The target was a bacterial lipoyl domain-containing protein, or possibly a single domain of it. The site lay on strands and loops in its N-terminal two-thirds and combined nonpolar side chains with several acidic ones. The binder was a nanobody, numbered here sequentially along the chain. All structures and outcomes below are computed predictions, and none was checked by experiment.

Target sequence: MDVTVHGDLLGDEEEAELTAWLVADGTAVESGQPIAELETGKASVEFTAPAAGTLSILVGAGEVVAADTVVARLA

Starting nanobody: QVQLQESGGGLVQAGGSLRLSCAASGSILSDYVTTWYRQAPGKQREWVATMLKSGKLFYASSVEGRFTLSRDNAKNTVYLQMNSLKPEDTAVYYCNLLIRDVGYWGQGTQVTVSS

Backbone model:
């Protein structure tokens, strides 16, 4: 399952910085568990896991991501 | 080298309360994301609650309204206050501290809730 930064998370902004992961790569996570922090030009936003699964990180902390970017996978 | 120690587990009757502690040494606790997990025999490890560095709190739906995280910066300790305990809360509880992609785990503390 792809973990995607959907545009509604970004509000009016076209992109955000993925400032931190809140769990280590390879961690089993649950739906609603916070897994990453994003920073837009307006706000800091917590990204929560959309489902349970083992997280495989694809985009490192410090990277700028646009809406609809796949940042991780859940298996 | 970060070291952490969970404590406060024990045997309690259903409806009772316990407070777990996660004490860190070697670094300032407010620099970490703190996550509590639990694992019952024969089950996968389950997320319980997360405290962000900012102090923002998240809870698994199974514990929301019954469990409360807090932090004492002077003691470098995070607490998990567990109220209205149920037999299904019986597990080994683990504290995880994460900084810059490195996670630290304690040995766990046993919580047993009898009916």
């Amino acid at each position: 399952m792809d973990v995607t930064v959907h545009g509604d998370l970004l509000g009016d902004e076209e992109e955000a910085e993925l400032t931190a992961w809140l769990v280590a790569d390879g961690t089993a996570v649950e739906s609603g568990q916070p897994i990453a922090e994003l920073e837009t030009g307006k706000a800091s936003v917590e990204f929560t896991a959309p489902a349970a699964g083992t997280l495989s990180i694809l985009v490192g902390a410090g990277e700028v991501v646009a809406a609809d970017t796949v940042v991780a996978r859940l298996a | 080298q970060v070291q952490l120690q969970e404590s406060g587990g024990g045997l309690v009757q259903a409806g009772g309360s316990l407070r777990l502690s996660c004490a860190a040494s070697g670094s300032i606790l407010s620099d970490y994301v703190t996550t509590w997990y639990r694992q019952a025999p024969g089950k996968q490890r389950e997320w319980v609650a997360t405290m962000l560095k900012s102090g923002k709190l998240f809870y698994a739906s199974s514990v929301e309204g019954r469990f409360t995280l807090s932090r004492d910066n002077a003691k470098n300790t995070v607490y998990l206050q567990m109220n209205s305990l149920k037999p299904e809360d019986t597990a080994v509880y683990y504290c995880n501290l994460l900084i810059r992609d490195v996670g630290y785990w304690g040995q766990g503390t046993q919580v047993t809730v009898s009916s």

In the starting model, binder framework residue W47 lay against target E30, G32, Q33 and P34 and made a backbone hydrogen bond with E30, while binder Y37 hydrogen-bonded to target Q33. CDR2 covered target L22, P34 and E46, and CDR3 met target L22 and V23. Each variant carried one or more substitutions in the binder and was compared with the current lead, initially this design.

With G103E in CDR3, the binder was predicted to rank above the starting design. The glycine had made no persistent contact, and the glutamate only grazed target A24 and T27. A polar side chain may suit this edge of the interface, although such light contact does not fully explain the gain. The variant became the current lead.

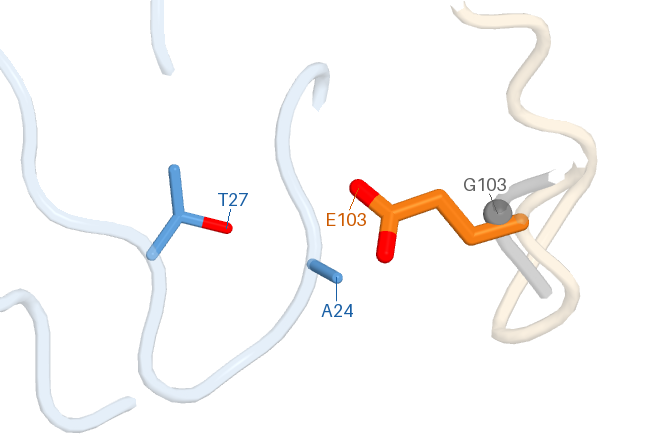
G103E beside target A24 and T27, with the old residue in gray, the new side chain in orange and target residues in blue. Each close-up shows one of several predicted models, with close polar atoms joined by dashes; the text follows the consensus of the predictions, so the two can differ.

Relative to the current lead, T35Q in CDR1 lowered predicted affinity. The threonine had brushed target Q33, whereas the longer glutamine hydrogen-bonded to the backbone of target L22. However, binder W47 lost its backbone hydrogen bond to target E30, and binder L52 lost contact with target L22. The new bond apparently came at the expense of existing interactions, and T35 was retained.

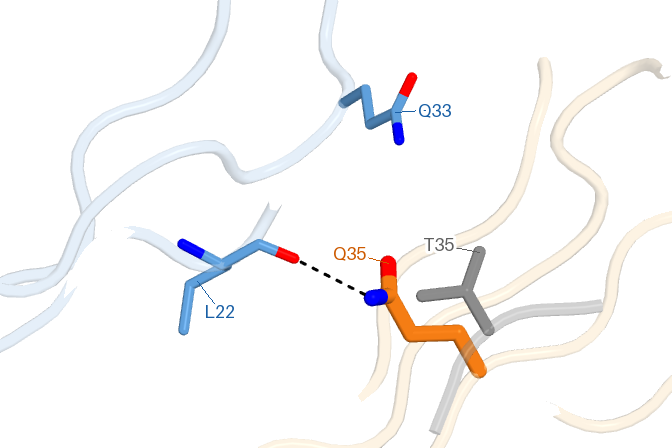
T35Q with target L22 and Q33.

The L57N variant, altered in CDR2, was judged an equivalent binder in the model. Neither leucine nor asparagine engaged the target consistently, which probably explains the tolerance. Binder E103 settled against target A24 without evident benefit, and the substitution was not kept.

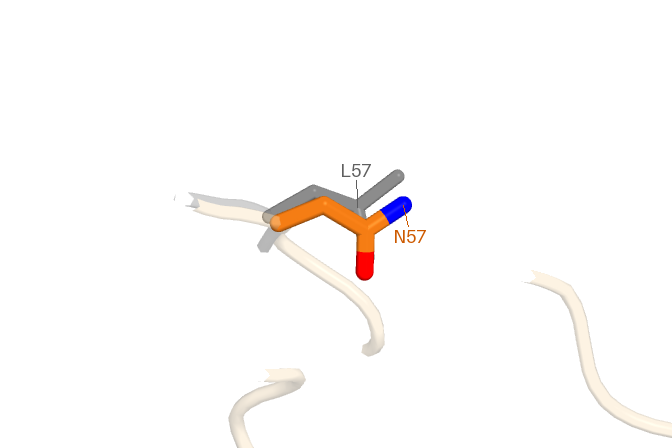
L57N, with no target residue near enough to be drawn.

Modelled in complex with the target, the K56N variant seemed no different as a binder. The CDR2 lysine had rested against target E46 and formed a salt bridge with it; asparagine offered a hydrogen bond instead, and binder E103 again met target A24. A neutral polar partner thus appeared sufficient for this carboxylate. The current lead was unchanged.

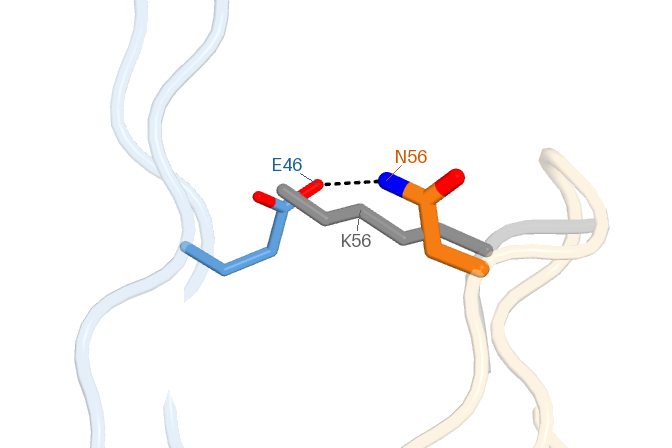
K56N with target E46.

In the E103V variant, predicted recognition of the target was poorer. The shorter, nonpolar valine lost the glutamate's light contacts with target A24 and T27. Together with the earlier glycine, this suggested that the position benefited from reach or polarity, and not simply from having a side chain. E103 was retained.

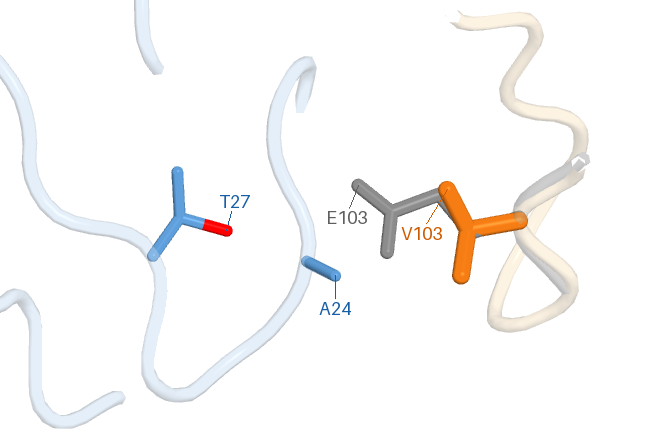
E103V with target A24 and T27.

With L52V in CDR2 and L98Y in CDR3 together, the binder likely ranked above the current lead. L98 had contacted target L22 and V23, and the broader tyrosine extended this coverage to W21 and A24. At binder position 52, valine exchanged the leucine's contact with target L22 for one with P34 and stayed against target E46. Binder K56 ceased to pack against that glutamate but kept its salt bridge. Wider nonpolar contact plausibly helped, but neither substitution was tried alone. Both were carried forward.

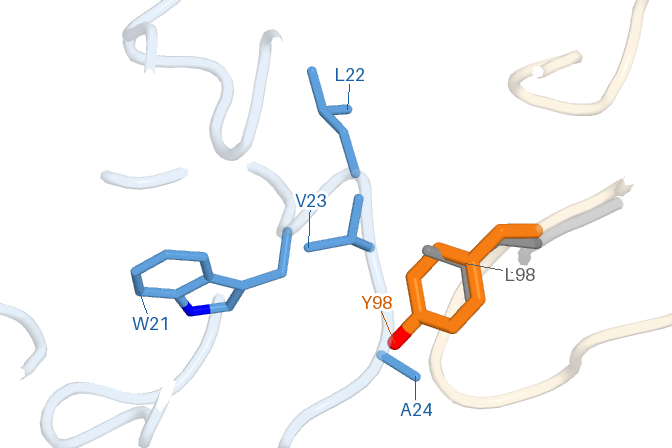
L98Y with target W21, L22, V23 and A24.

Against this new baseline, I28D in CDR1 left predicted affinity about the same. Neither side chain made lasting contact with the target, so even a change from hydrophobic to acidic apparently mattered little. It was not adopted.

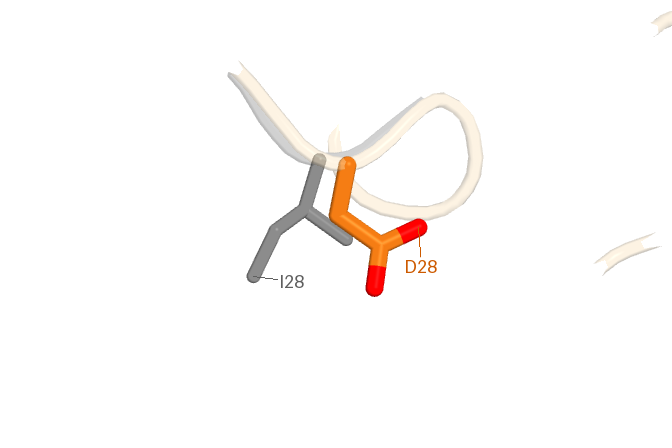
I28D, with no target residue within drawing range.

For F58M in CDR2, the computed verdict was an impaired binder. The phenylalanine had spanned target P34, E46 and T48. Methionine did not hold T48, and binder V52 also lost contact with target P34. Aromatic rings stack well against proline, and the flexible methionine probably supported this patch less effectively. F58 stayed.

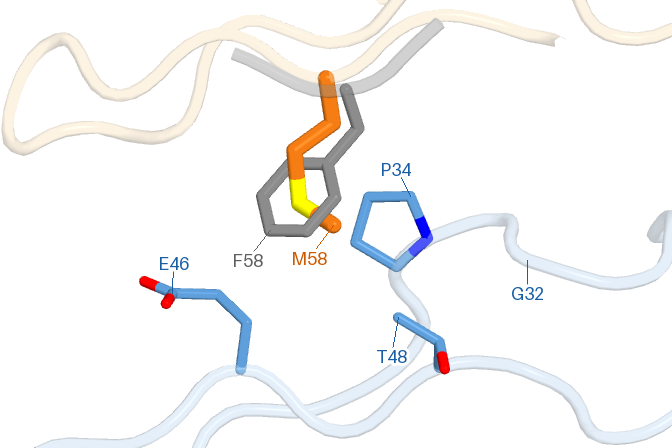
F58M with target G32, P34, E46 and T48.

As modelled, the Y98K variant appeared to be a weaker binder. Lysine hydrogen-bonded to the backbone of target W21 and still touched L22, but gave up V23 and A24, and the nanobody shifted on the target. In the new pose, binder V33 met target E37, binder K53 formed a salt bridge with target E39, and binder S61 made a backbone hydrogen bond with target E30. Binder E46 also moved away from the like charge of target E30. These changes evidently did not compensate for the lost ring and the broken hydrogen bonds of binder Y37 and W47, and the variant was set aside.

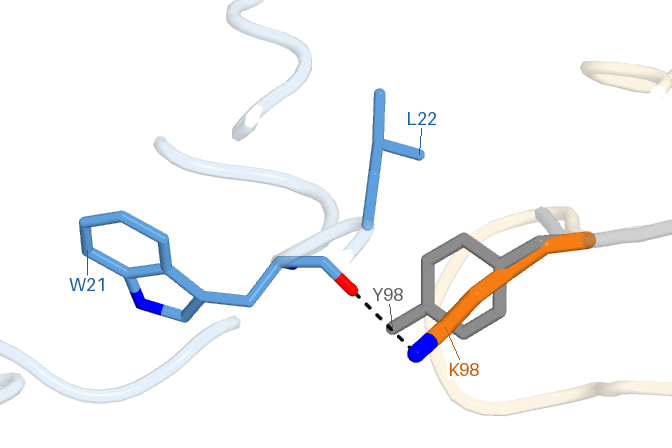
Y98K with target W21 and L22, the previous binder superimposed on the new pose.

With V33W in CDR1, modelled recognition of the target declined. Valine had contacted target L22, and tryptophan added A20 and E37. Binder E103 gained contact with target A24, while binder K56 lost its salt bridge to target E46. The bulky ring may have crowded the interface despite touching more of the target, and it was not kept.

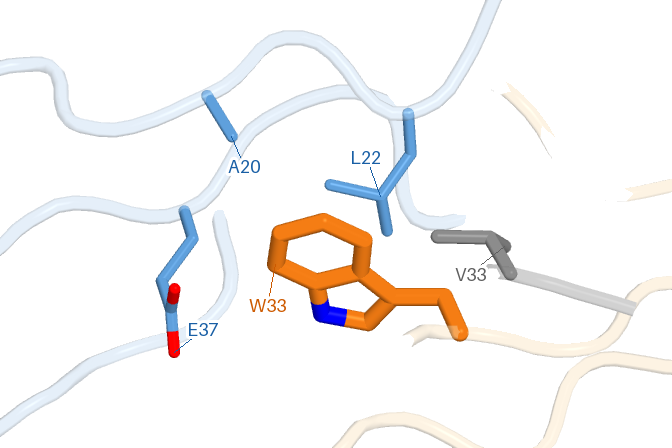
V33W with target A20, L22 and E37.

With V33I and Y98M combined, the binder was expected to rank below the current lead. Isoleucine contacted target L22 just as valine had, whereas methionine held target L22 and V23 but lost W21 and A24. The reduced coverage offered a plausible explanation, although a cost from the larger isoleucine could not be excluded. Neither substitution was carried forward.

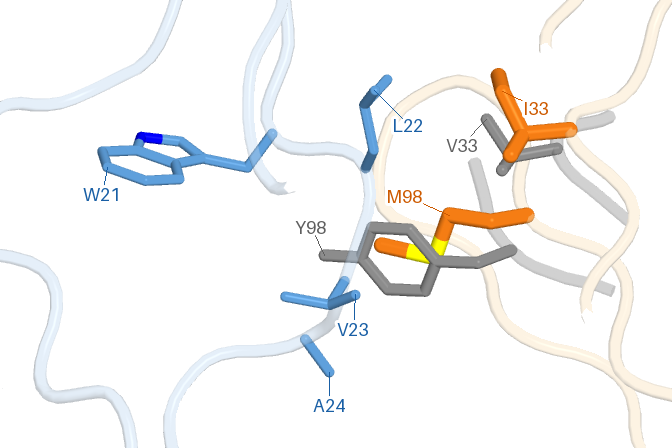
Y98M and V33I with target W21, L22, V23 and A24.

Compared with the current lead, V33N kept predicted affinity at baseline. Asparagine preserved the contact with target L22, and binder E103 came to rest on target A24. Position 33 therefore seemed to tolerate polarity in a side chain of similar size. The current lead was unchanged.

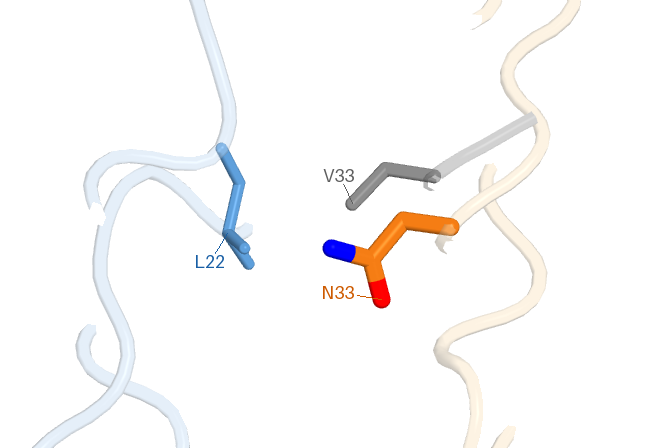
V33N with target L22.

The V52N variant was predicted to be a severely impaired binder. Valine had packed against target P34 and E46, and asparagine replaced both contacts with a hydrogen bond to that glutamate. In contrast to position 56, this position appeared to need a nonpolar group, probably because an amide is costly to strip of water and fits poorly against proline. V52 was retained.

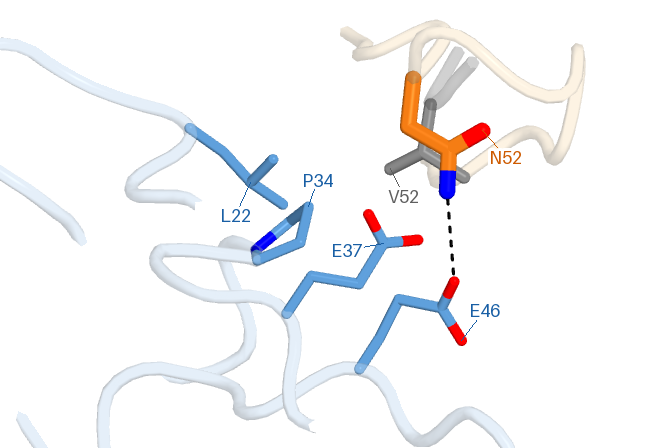
V52N with target L22, P34, E37 and E46.

In the modelled complex, the V33A variant seemed a stronger binder. Alanine still reached target L22. Binder S54 gained a hydrogen bond to target E46 as the K56 salt bridge was lost, and binder E103 packed against target A24. The latter two changes had also accompanied V33W, so they were unlikely to explain the gain alone. The smaller side chain may have let CDR2 settle more favorably. This variant became the current lead.

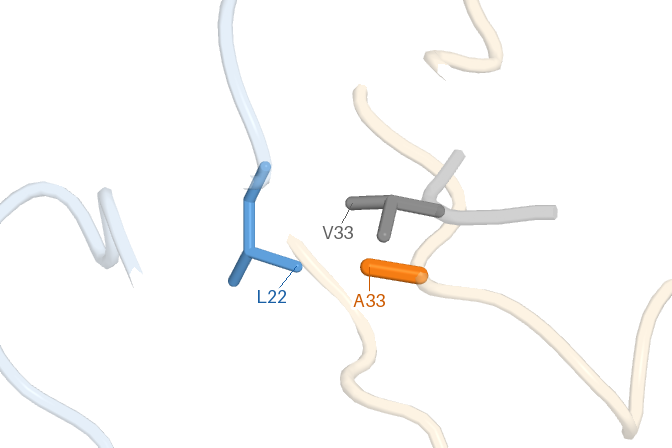
V33A with target L22.

In the Y98F variant, predicted recognition remained intact. Phenylalanine covered target W21 through A24 as tyrosine had, and the salt bridge between binder K56 and target E46 returned. The ring thus appeared to matter more than the hydroxyl. With no clear advantage to the change, Y98 stayed.

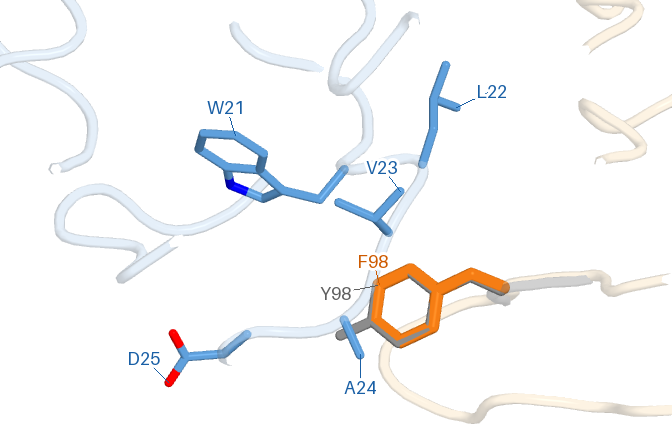
Y98F with target W21, L22, V23, A24 and D25.

With Y98W, the binder likely ranked below the current lead. Tryptophan kept target L22, V23 and A24 and hydrogen-bonded to the L22 backbone, but lost W21. Binder K53 gained a backbone hydrogen bond with target E37, whereas binder W47 and E103 lost contact with target G32 and A24, respectively. The larger ring system probably disturbed the surrounding fit, and it was not adopted.

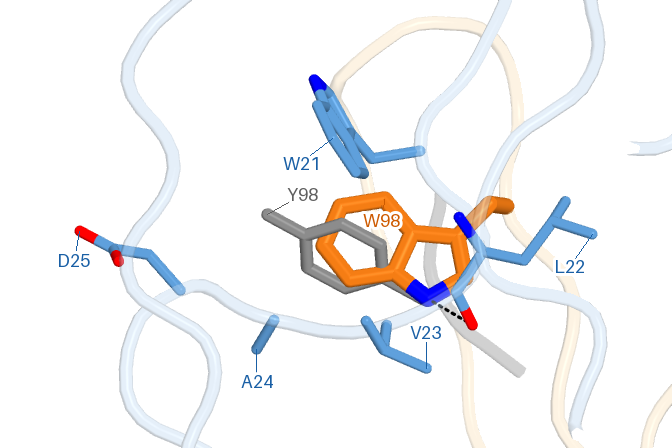
Y98W with target W21, L22, V23, A24 and D25.

The best design overall combined V33A, L52V, L98Y and G103E. It was predicted to bind far better than the starting nanobody, and its interface was modelled with confidence.

Final nanobody: QVQLQESGGGLVQAGGSLRLSCAASGSILSDYATTWYRQAPGKQREWVATMVKSGKLFYASSVEGRFTLSRDNAKNTVYLQMNSLKPEDTAVYYCNLYIRDVEYWGQGTQVTVSS

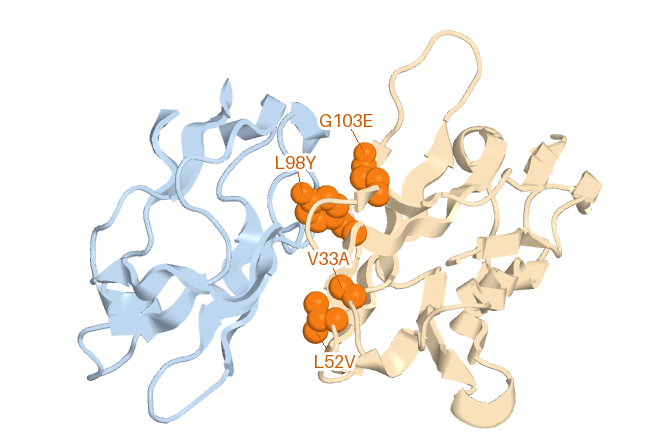
The whole final complex, with the target in pale blue, the binder in pale orange and the side chains that differ from the start as orange spheres.

Taken together, the predictions favored close packing on two patches of this target. Target W21 through A24 was best covered by tyrosine or phenylalanine at binder position 98, with a small residue at 33, preferably alanine, beside target L22 and glutamate at 103 along the edge. The patch around target P34 favored a nonpolar residue such as valine at binder position 52 and an aromatic ring at 58, supported by the unvaried binder residues Y37, W47 and T50. Acidic target residues took polar partners, with binder K53 pairing with target E37 and binder S54 with target E46, although the K56 salt bridge appeared dispensable. The models argued against asparagine at binder position 52 above all, and also against tryptophan at 33 or 98, lysine at 98, methionine at 58, glutamine at 35 and valine at 103. New hydrogen bonds did not improve predicted binding where they displaced existing packing.